# Reshaping a nanobody against a UPAR/Ly6 domain-containing protein

Our target was a UPAR/Ly6 domain-containing protein from Opisthorchiidae: MIIFLFAALVLKASQAQDDGPRFSCYHTRDLNFNPDTATILPNCQNCVLEETFSAGRLIAVNRLCVGKTCQSFQHVYNGNGQNRYCCTSQLCNVDKETAEKCRT

Our starting binder was this nanobody: QVQLVETGGGLVQAGGSLRLSCAASGRTSSISIMAWFRQAPGTEREFVALINRGGKAAYADSVKGRFVISRDNDKNMAYLQMNSLKSEDTAIYYCGARDYKLRPSSNYYDLMDYWGQGTQVTVSS

Predicted complex (target, then binder):
């Protein structure tokens, strides 16, 4: 009977409830970031901007769409390592300054 | 300085379709994001869809598969094609735009630099 299938679908939708707001994020891993053409992923709980340094130079910036677990850190020592910025606004991982303003 | 004007709102029956237009004028060359938000009475403004200049788009789950955002960069227009309309889609629809030359952006959650006045969409049963 169609009624059983409808009830099951409604129940599964209620079980998937997430109370936090969702955002669109840039999602790209190359050095040639262009906000006009970059891939955008919807329904992210956090956006990430992650800088990688080697020999004192910024060599990569990764932008990611991630879920509810996101921890910011600054682990650059003697010019080597990574900084990660987690942020919670539409496309907040466009650059470091915006991600820092929207930091969780 | 950019001005946004929405058109195409109105009354439509449930299951019907409507197309919204947003015209941007002024210094539009640095507008990377055009977006639609909506606000029903007694609620906060909510995200509907956005699109960048290169055509990459994102949608809220509540409208995905029913609404299509597009833009015409030469005419500085964005469009929202709304299909399979429901009574829950009744709201004022706002066009927003983001100018990446205006860093840092103004608001934490929506990050739009310009807004239109809005256009009413009413979906009747």
């Amino acid at each position: 009977m169609i009624i059983f299938l409808f009830a099951a679908l409604v129940l599964k939708a209620s079980q998937a409830q997430d109370d936090g707001p969702r955002f669109s994020c840039y999602h790209t891993r190359d050095l040639n970031f262009n906000p006009d053409t970059a891939t955008i992923l919807p329904n992210c709980q956090n956006c990430v901007l992650e800088e990688t340094f080697s020999a004192g130079r910024l060599i990569a910036v990764n932008r990611l769409c991630v879920g509810k677990t996101c921890q910011s850190f600054q682990h650059v020592y003697n010019g080597n390592g990574q900084n990660r910025y987690c942020c919670t606004s539409q496309l907040c991982n466009v650059d470091k300054e915006t991600a820092e303003k929207c930091r969780t | 300085q950019v001005q946004l004007v929405e058109t195409g709102g109105g009354l439509v029956q449930a299951g019907g379709s409507l197309r919204l237009s947003c015209a941007a004028s002024g210094r539009t060359s640095s507008i990377s994001i055009m977006a639609w938000f909506r606000q029903a009475p007694g609620t906060e403004r909510e995200f509907v869809a956005l699109i960048n200049r290169g055509g990459k788009a994102a949608y809220a789950d509540s409208v995905k598969g029913r609404f299509v955002i597009s833009r015409d960069n030469d005419k500085n227009m964005a469009y929202l094609q709304m299909n399979s309309l429901k009574s829950e889609d009744t709201a004022i629809y706002y066009c927003g735009a983001r100018d990446y030359k205006l860093r840092p952006s103004s608001n934490y959650y929506d990050l739009m630099d310009y807004w239109g006045q809005g256009t009413q969409v009413t979906v009747s049963s």

The site was mostly loops. The binder's CDR2 lay along target residues Pro35 to Pro42, while CDR3 reached Gln90, Leu91, Val94 and the helical Glu97. Numbering runs sequentially along each chain, without an antibody scheme.

All the structures and binding effects you will meet were computed, not measured.

## S32Y/N52F

Introducing S32Y/N52F sharply decreased predicted affinity. In CDR2, Asn52 had hydrogen-bonded to the backbone of target Pro35, Asp36 and Ala38, while CDR1's Ser32 only grazed that loop. The variant had no reliable pose. Phenylalanine cannot make those side-chain bonds, a plausible cause, though tyrosine's bulk may also have mattered.

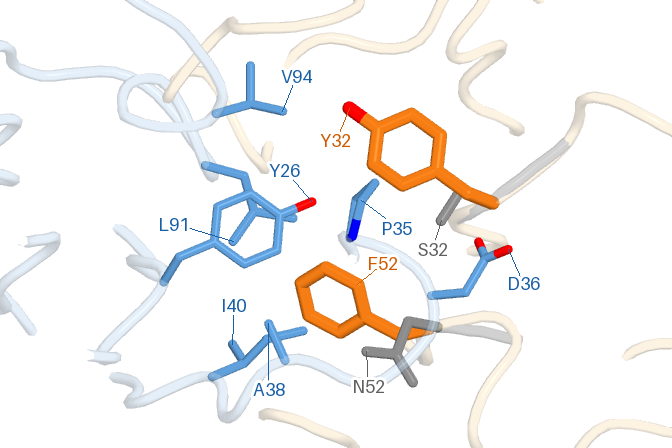
S32Y/N52F on the earlier pose near target Pro35, Asp36 and Ala38, with old side chains gray, new ones orange and target residues blue. Throughout, dashed lines are the polar contacts of just the one model drawn; the text goes by what most predictions agree on, which may be fewer bonds.

## A57T/P104I

Modeling suggested that, upon A57T/P104I, the binder roughly retained its affinity. Ala57 in CDR2 had brushed target Ile40, and Pro104 in CDR3 had rested against target Lys101. Neither new residue held a steady contact, so those interactions seemed dispensable. We kept the starting design.

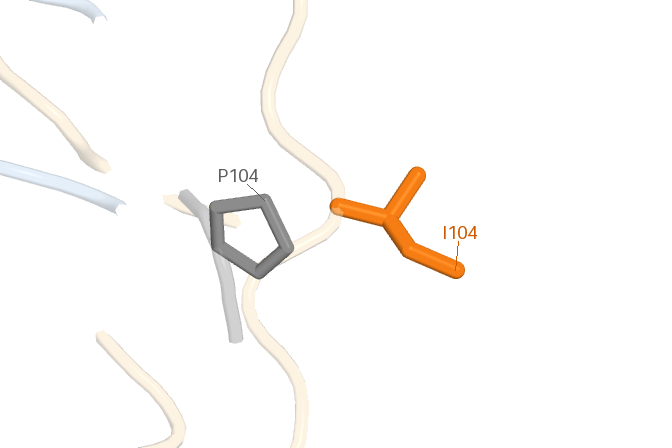
P104I, with the old binder laid onto the new pose and no target residue close enough to draw.

## L50N/S105V

For L50N/S105V, predicted binding was much lower. CDR2's Leu50 had nestled against target Ile40 and Leu91, whereas CDR3's Ser105 had no stable partner. No dependable pose emerged. Asparagine probably suited that greasy patch poorly, although the replacements were not separated.

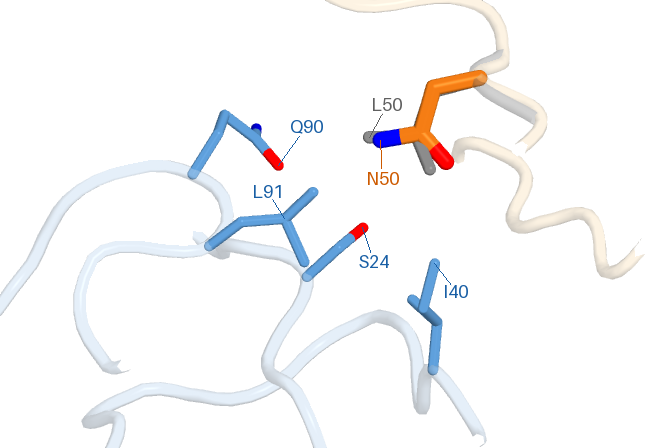
L50N on the earlier pose, near target Ile40 and Leu91.

## I31V/D110Y

I31V/D110Y, compared with the starting design, was predicted to enhance affinity, and we carried both forward. CDR1 position 31 had no lasting contact before or after, and CDR3 position 110 only skimmed target Gln90 either way. Binder Ser32 gained packing on target Pro35, while binder Tyr109 lost its backbone bond to Gln90. These contacts did not clearly explain the gain.

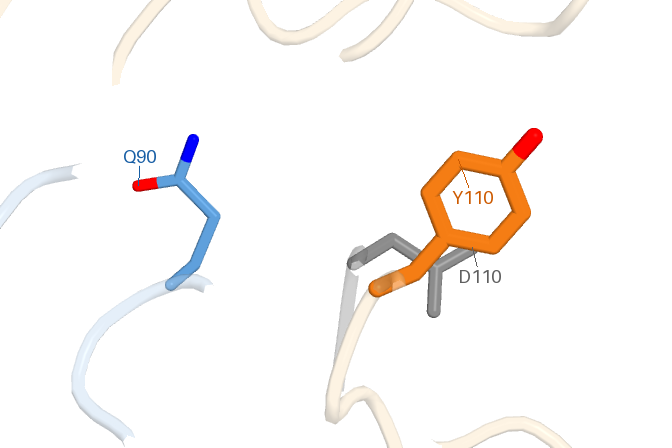
D110Y beside target Gln90.

## R53V/Y109S

With R53V/Y109S introduced, the computed verdict was weaker binding. In CDR2, Val53 preserved arginine's packing on target Asp36 and added a backbone bond to it. In CDR3, Ser109 lost tyrosine's contact with target Phe23. Binder Tyr108 also let go of target Ser89 and Cys102, and binder Ser32 of Pro35. Removing the ring may have loosened CDR3.

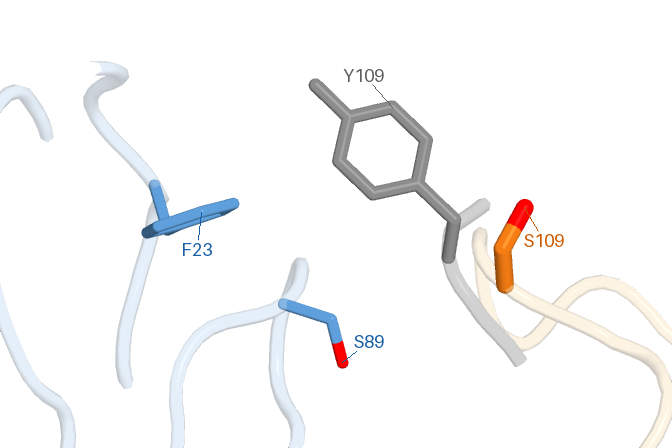
Y109S with target Phe23 and Ser89.

## L50F/Y100N

Once we considered L50F/Y100N, binding was expected to fall far below the best design so far. Leu50 had packed against target Ile40 and Leu91, and CDR3's Tyr100 against target Pro35. The variant could not be placed reliably. Crowding at 50, losing the ring at 100, or both could have been responsible.

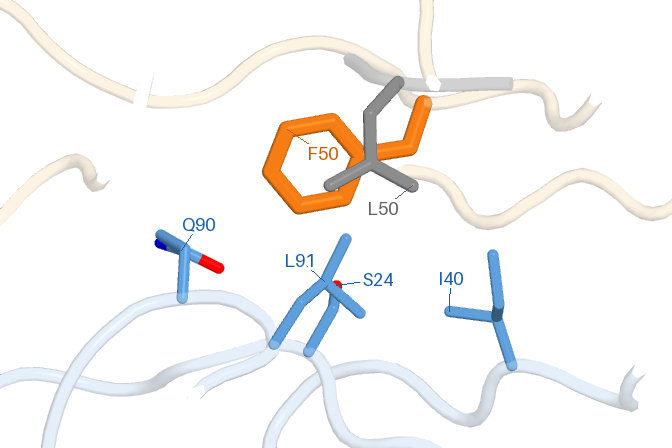
L50F near target Ile40, Gln90 and Leu91.

## L50Y/R53K

Introducing L50Y/R53K greatly decreased modeled affinity. Leu50 had sat against target Ile40 and Leu91, and Arg53 against target Asp36; afterwards, the pose was uncertain. Lysine preserved the charge, so I suspected the bulky tyrosine, without being able to clear lysine.

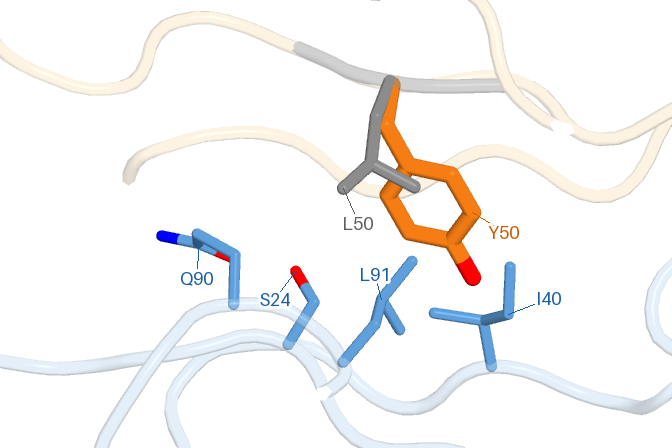
L50Y on the earlier pose, beside target Ile40 and Leu91.

## Y100F/Y108F

Modeling suggested that Y100F/Y108F left affinity about the same. Phe100 still lay against target Pro35, so that contact apparently needed no hydroxyl. Also in CDR3, Tyr108 had made a backbone bond to target Ser89 and packed on Lys101 and Cys102, whereas Phe108 merely grazed Thr88 and Ser89. Binder Ser32 lost its Pro35 packing. These losses seemed cheap, but we kept neither replacement.

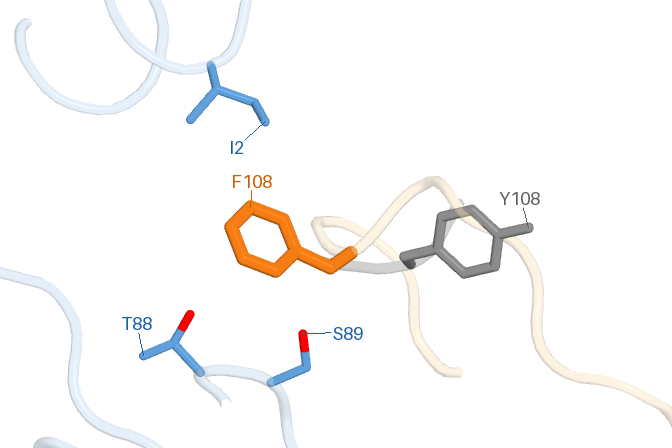
Y108F near target Thr88 and Ser89, with the old binder laid onto the new pose.

## S32K/A58V

For S32K/A58V, computed binding was far lower, with no trustworthy pose. Ser32 had fitted against target Pro35, and CDR2's Ala58 against target Pro42. Both replacements enlarged a small residue facing a rigid proline, so lack of room was a reasonable guess.

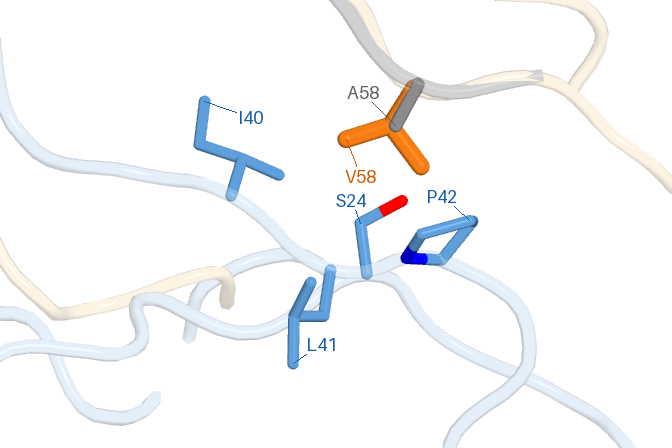
A58V on the earlier pose, near target Ile40 and Pro42.

## D99S/Y108S

D99S/Y108S, compared with the best design so far, was predicted to enhance affinity, and both replacements stayed. CDR3 position 99 had no steady partner in either form. Ser108 kept the backbone bond to target Ser89 but gave up the ring's packing on Lys101 and Cys102. Binder Tyr100 gained packing and a hydrogen bond with target Asp36, while binder Ser32 slipped off Pro35. Shedding charge or bulk may have let CDR3 settle differently.

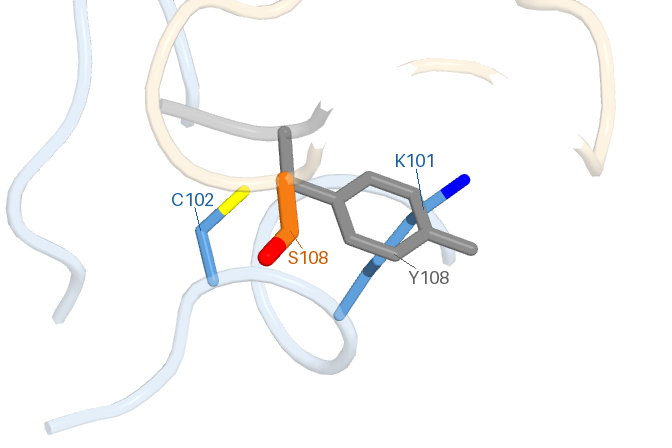
Y108S with target Lys101 and Cys102.

## S32F/R53K

With S32F/R53K in place, the predicted verdict was severe impairment. Ser32 had lightly touched target Pro35 and Asp36, and Arg53 had leaned on Asp36. No convincing pose remained. Every enlargement at 32 had now fared poorly, suggesting limited space, but so had both variants carrying Lys53.

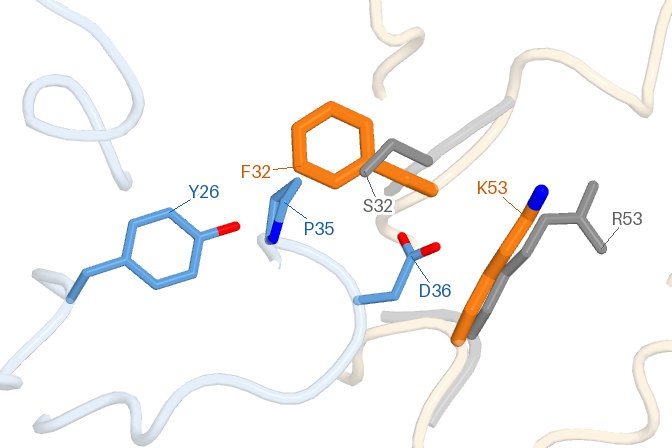
S32F/R53K beside target Tyr26, Pro35 and Asp36.

## G54T/Y109F

Once G54T/Y109F was considered, binding was expected to decrease steeply. CDR2's Gly54 had bonded backbone to backbone with target Asp36. Thr54 still bonded to that backbone and added packing, but binder Asn52 stopped packing on Asp36. Phe109 lost tyrosine's faint touch on target Ser89. Such modest changes hardly explained the drop; perhaps the loop needed glycine's flexibility.

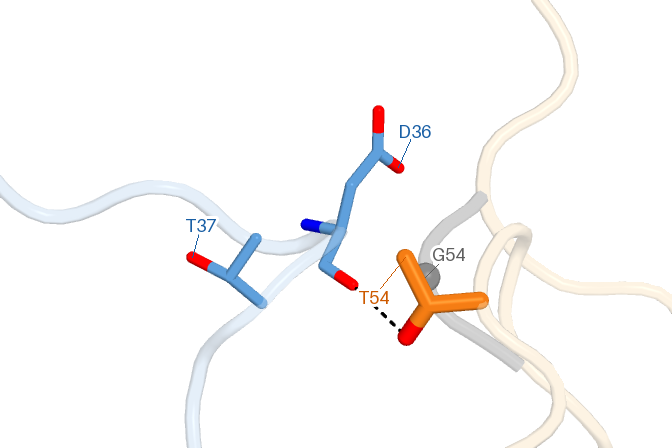
G54T beside target Asp36 and Thr37.

## A58R/Y59R

Introducing A58R/Y59R markedly decreased predicted affinity and left the pose unresolved. Ala58 had packed on target Pro42, while its CDR2 neighbor Tyr59 skimmed Pro42 and Asn43. Long, charged side chains probably fitted badly against this uncharged stretch.

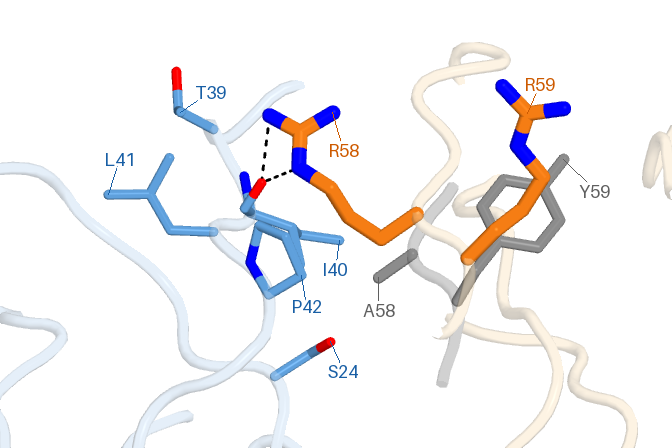
A58R/Y59R near target Ile40, Leu41 and Pro42.

## A57T/L102K

Modeling suggested that, upon A57T/L102K, the binder gained affinity, and this became the best design so far. Thr57 brushed target Ile40, where alanine now had no steady contact. In CDR3, Lys102 gave up leucine's packing on target Thr98.

Notice that the pose shifted. Binder Ser32 now hydrogen-bonded to target Asp36 and the Pro35 backbone, and binder Lys56 to the Thr37 backbone. Binder Arg98 released target Leu91, and binder Tyr100 lost its bond to Asp36. The benefit probably came from this reseating. A57T had appeared earlier without a gain, which hinted at L102K, but in a different background.

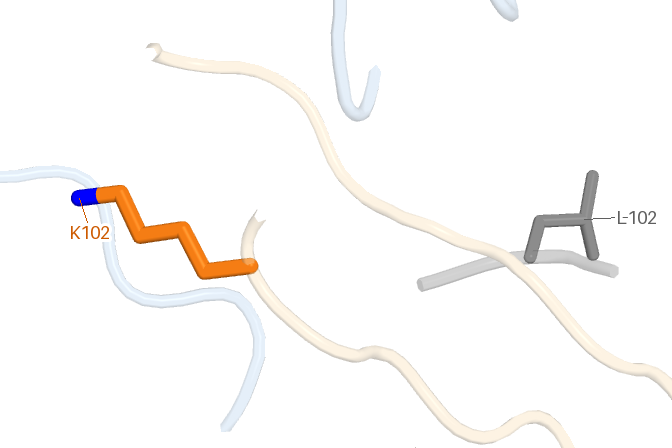
L102K, with the old binder laid onto the new pose and no target residue within drawing range.

## I33V/L50Y

For I33V/L50Y, predicted binding was much lower, and no pose was dependable. CDR1's Ile33 had packed on target Leu91, and Leu50 on target Ile40. Valine shortened one hydrophobic side chain while tyrosine enlarged the other. Polar and aromatic replacements at 50 had all accompanied large losses, suggesting that leucine's shape mattered along with its greasiness.

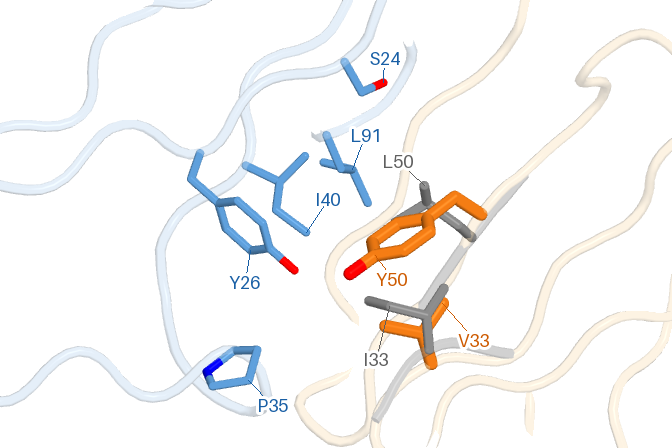
I33V/L50Y near target Pro35, Ile40 and Leu91.

## R98L/Y109M

R98L/Y109M, compared with the best design so far, was predicted to reduce affinity greatly. CDR3's Arg98 had hydrogen-bonded to the target's Gln90 backbone. Tyr109, in the reseated binder, had packed against target Phe33, Pro35, Val94 and Asp95, with a backbone bond to Asp95.

Neither new residue held a steady contact. The pose moved, and although binder Tyr100 regained Asp36, Ser32 lost its hydrogen bonds and Asn52 its bond to target Ala38. Leucine cannot donate arginine's bond, and methionine lacks a flat ring, so either loss could have mattered.

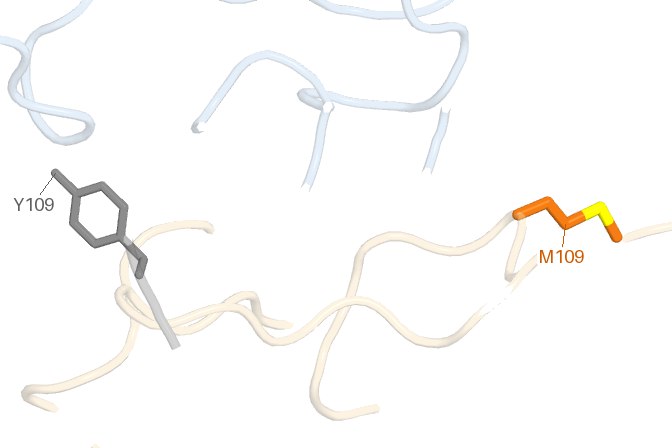
Y109M, with the old binder laid onto the new pose and no target residue near enough to show.

## S108Y/Y109K

When S108Y/Y109K was introduced, the modeled verdict was impairment. Ser108 had rested on target Asp95; Tyr108 instead engaged target Ser89, Lys101 and Cys102. Lys109 traded tyrosine's broad packing for a backbone bond to Ser89. The pose shifted, restoring the bonds from binder Arg98 to Leu91 and Tyr100 to Asp36, but breaking those from Ser32 and from Asn52 to Ala38. The binder seemed to have slid back toward its earlier seating.

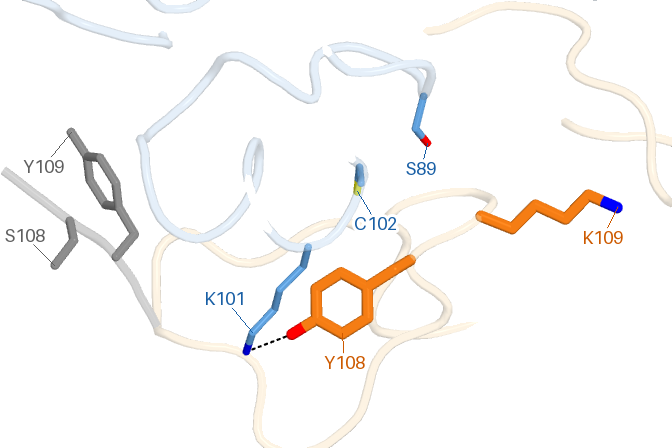
S108Y/Y109K near target Ser89, Lys101 and Cys102, with the old binder laid onto the new pose.

## K56L/R103Y

Once we considered K56L/R103Y, binding was expected to drop far below the best design so far. CDR2's Lys56 had bonded to the target's Thr37 backbone, and CDR3's Arg103 had formed a salt bridge with target Glu97. The variant had no credible pose. Both positive groups were gone, and we could not tell which mattered more.

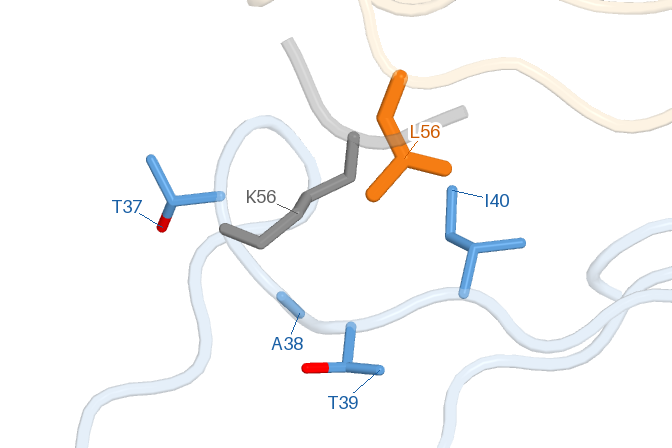
K56L beside target Thr37, Ala38, Thr39 and Ile40.

## What this target wanted

The best design overall carried I31V/A57T/D99S/L102K/Y108S/D110Y. It was predicted to bind far better than the start, with a confidently modeled interface.

Here is its sequence: QVQLVETGGGLVQAGGSLRLSCAASGRTSSVSIMAWFRQAPGTEREFVALINRGGKTAYADSVKGRFVISRDNDKNMAYLQMNSLKSEDTAIYYCGARSYKKRPSSNSYYLMDYWGQGTQVTVSS

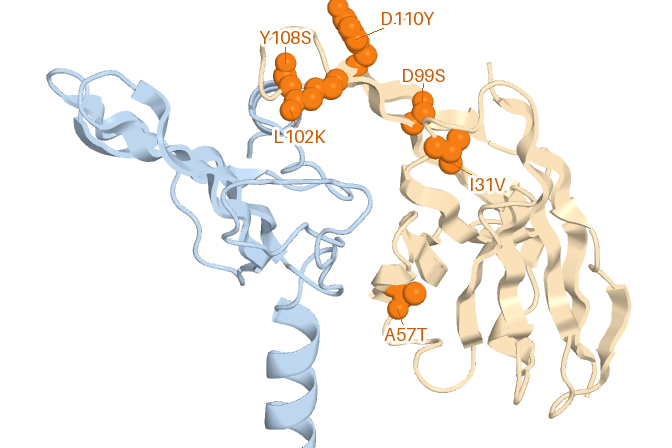
The final complex, with the target pale blue, the binder pale orange and side chains that differ from the start as orange spheres.

Because replacements came in pairs, take these preferences as inferences. The predictions favored small or polar partners for the target's Pro35 to Ala38 loop: binder Ser32, Asn52 and Gly54, supported by Arg53 and Lys56. They favored aliphatic packing from binder Ile33 on target Leu91, Leu50 on Ile40 and the small Ala58 on Pro42.

In CDR3, they favored a ring at 100 against target Pro35, and tyrosine at 109 against Phe33, Pro35, Val94 and Asp95, with serine beside it at 108. They also favored keeping binder Arg98 for the Gln90 backbone and Arg103 for Glu97.

The predicted gains came from changes at the margins of the interface, with those central residues left in place. What the predictions disfavored was bulk at 32, 54 or 58, polar or aromatic residues at 50, replacing Tyr109, and stripping away the side chains that bonded to the target's backbone.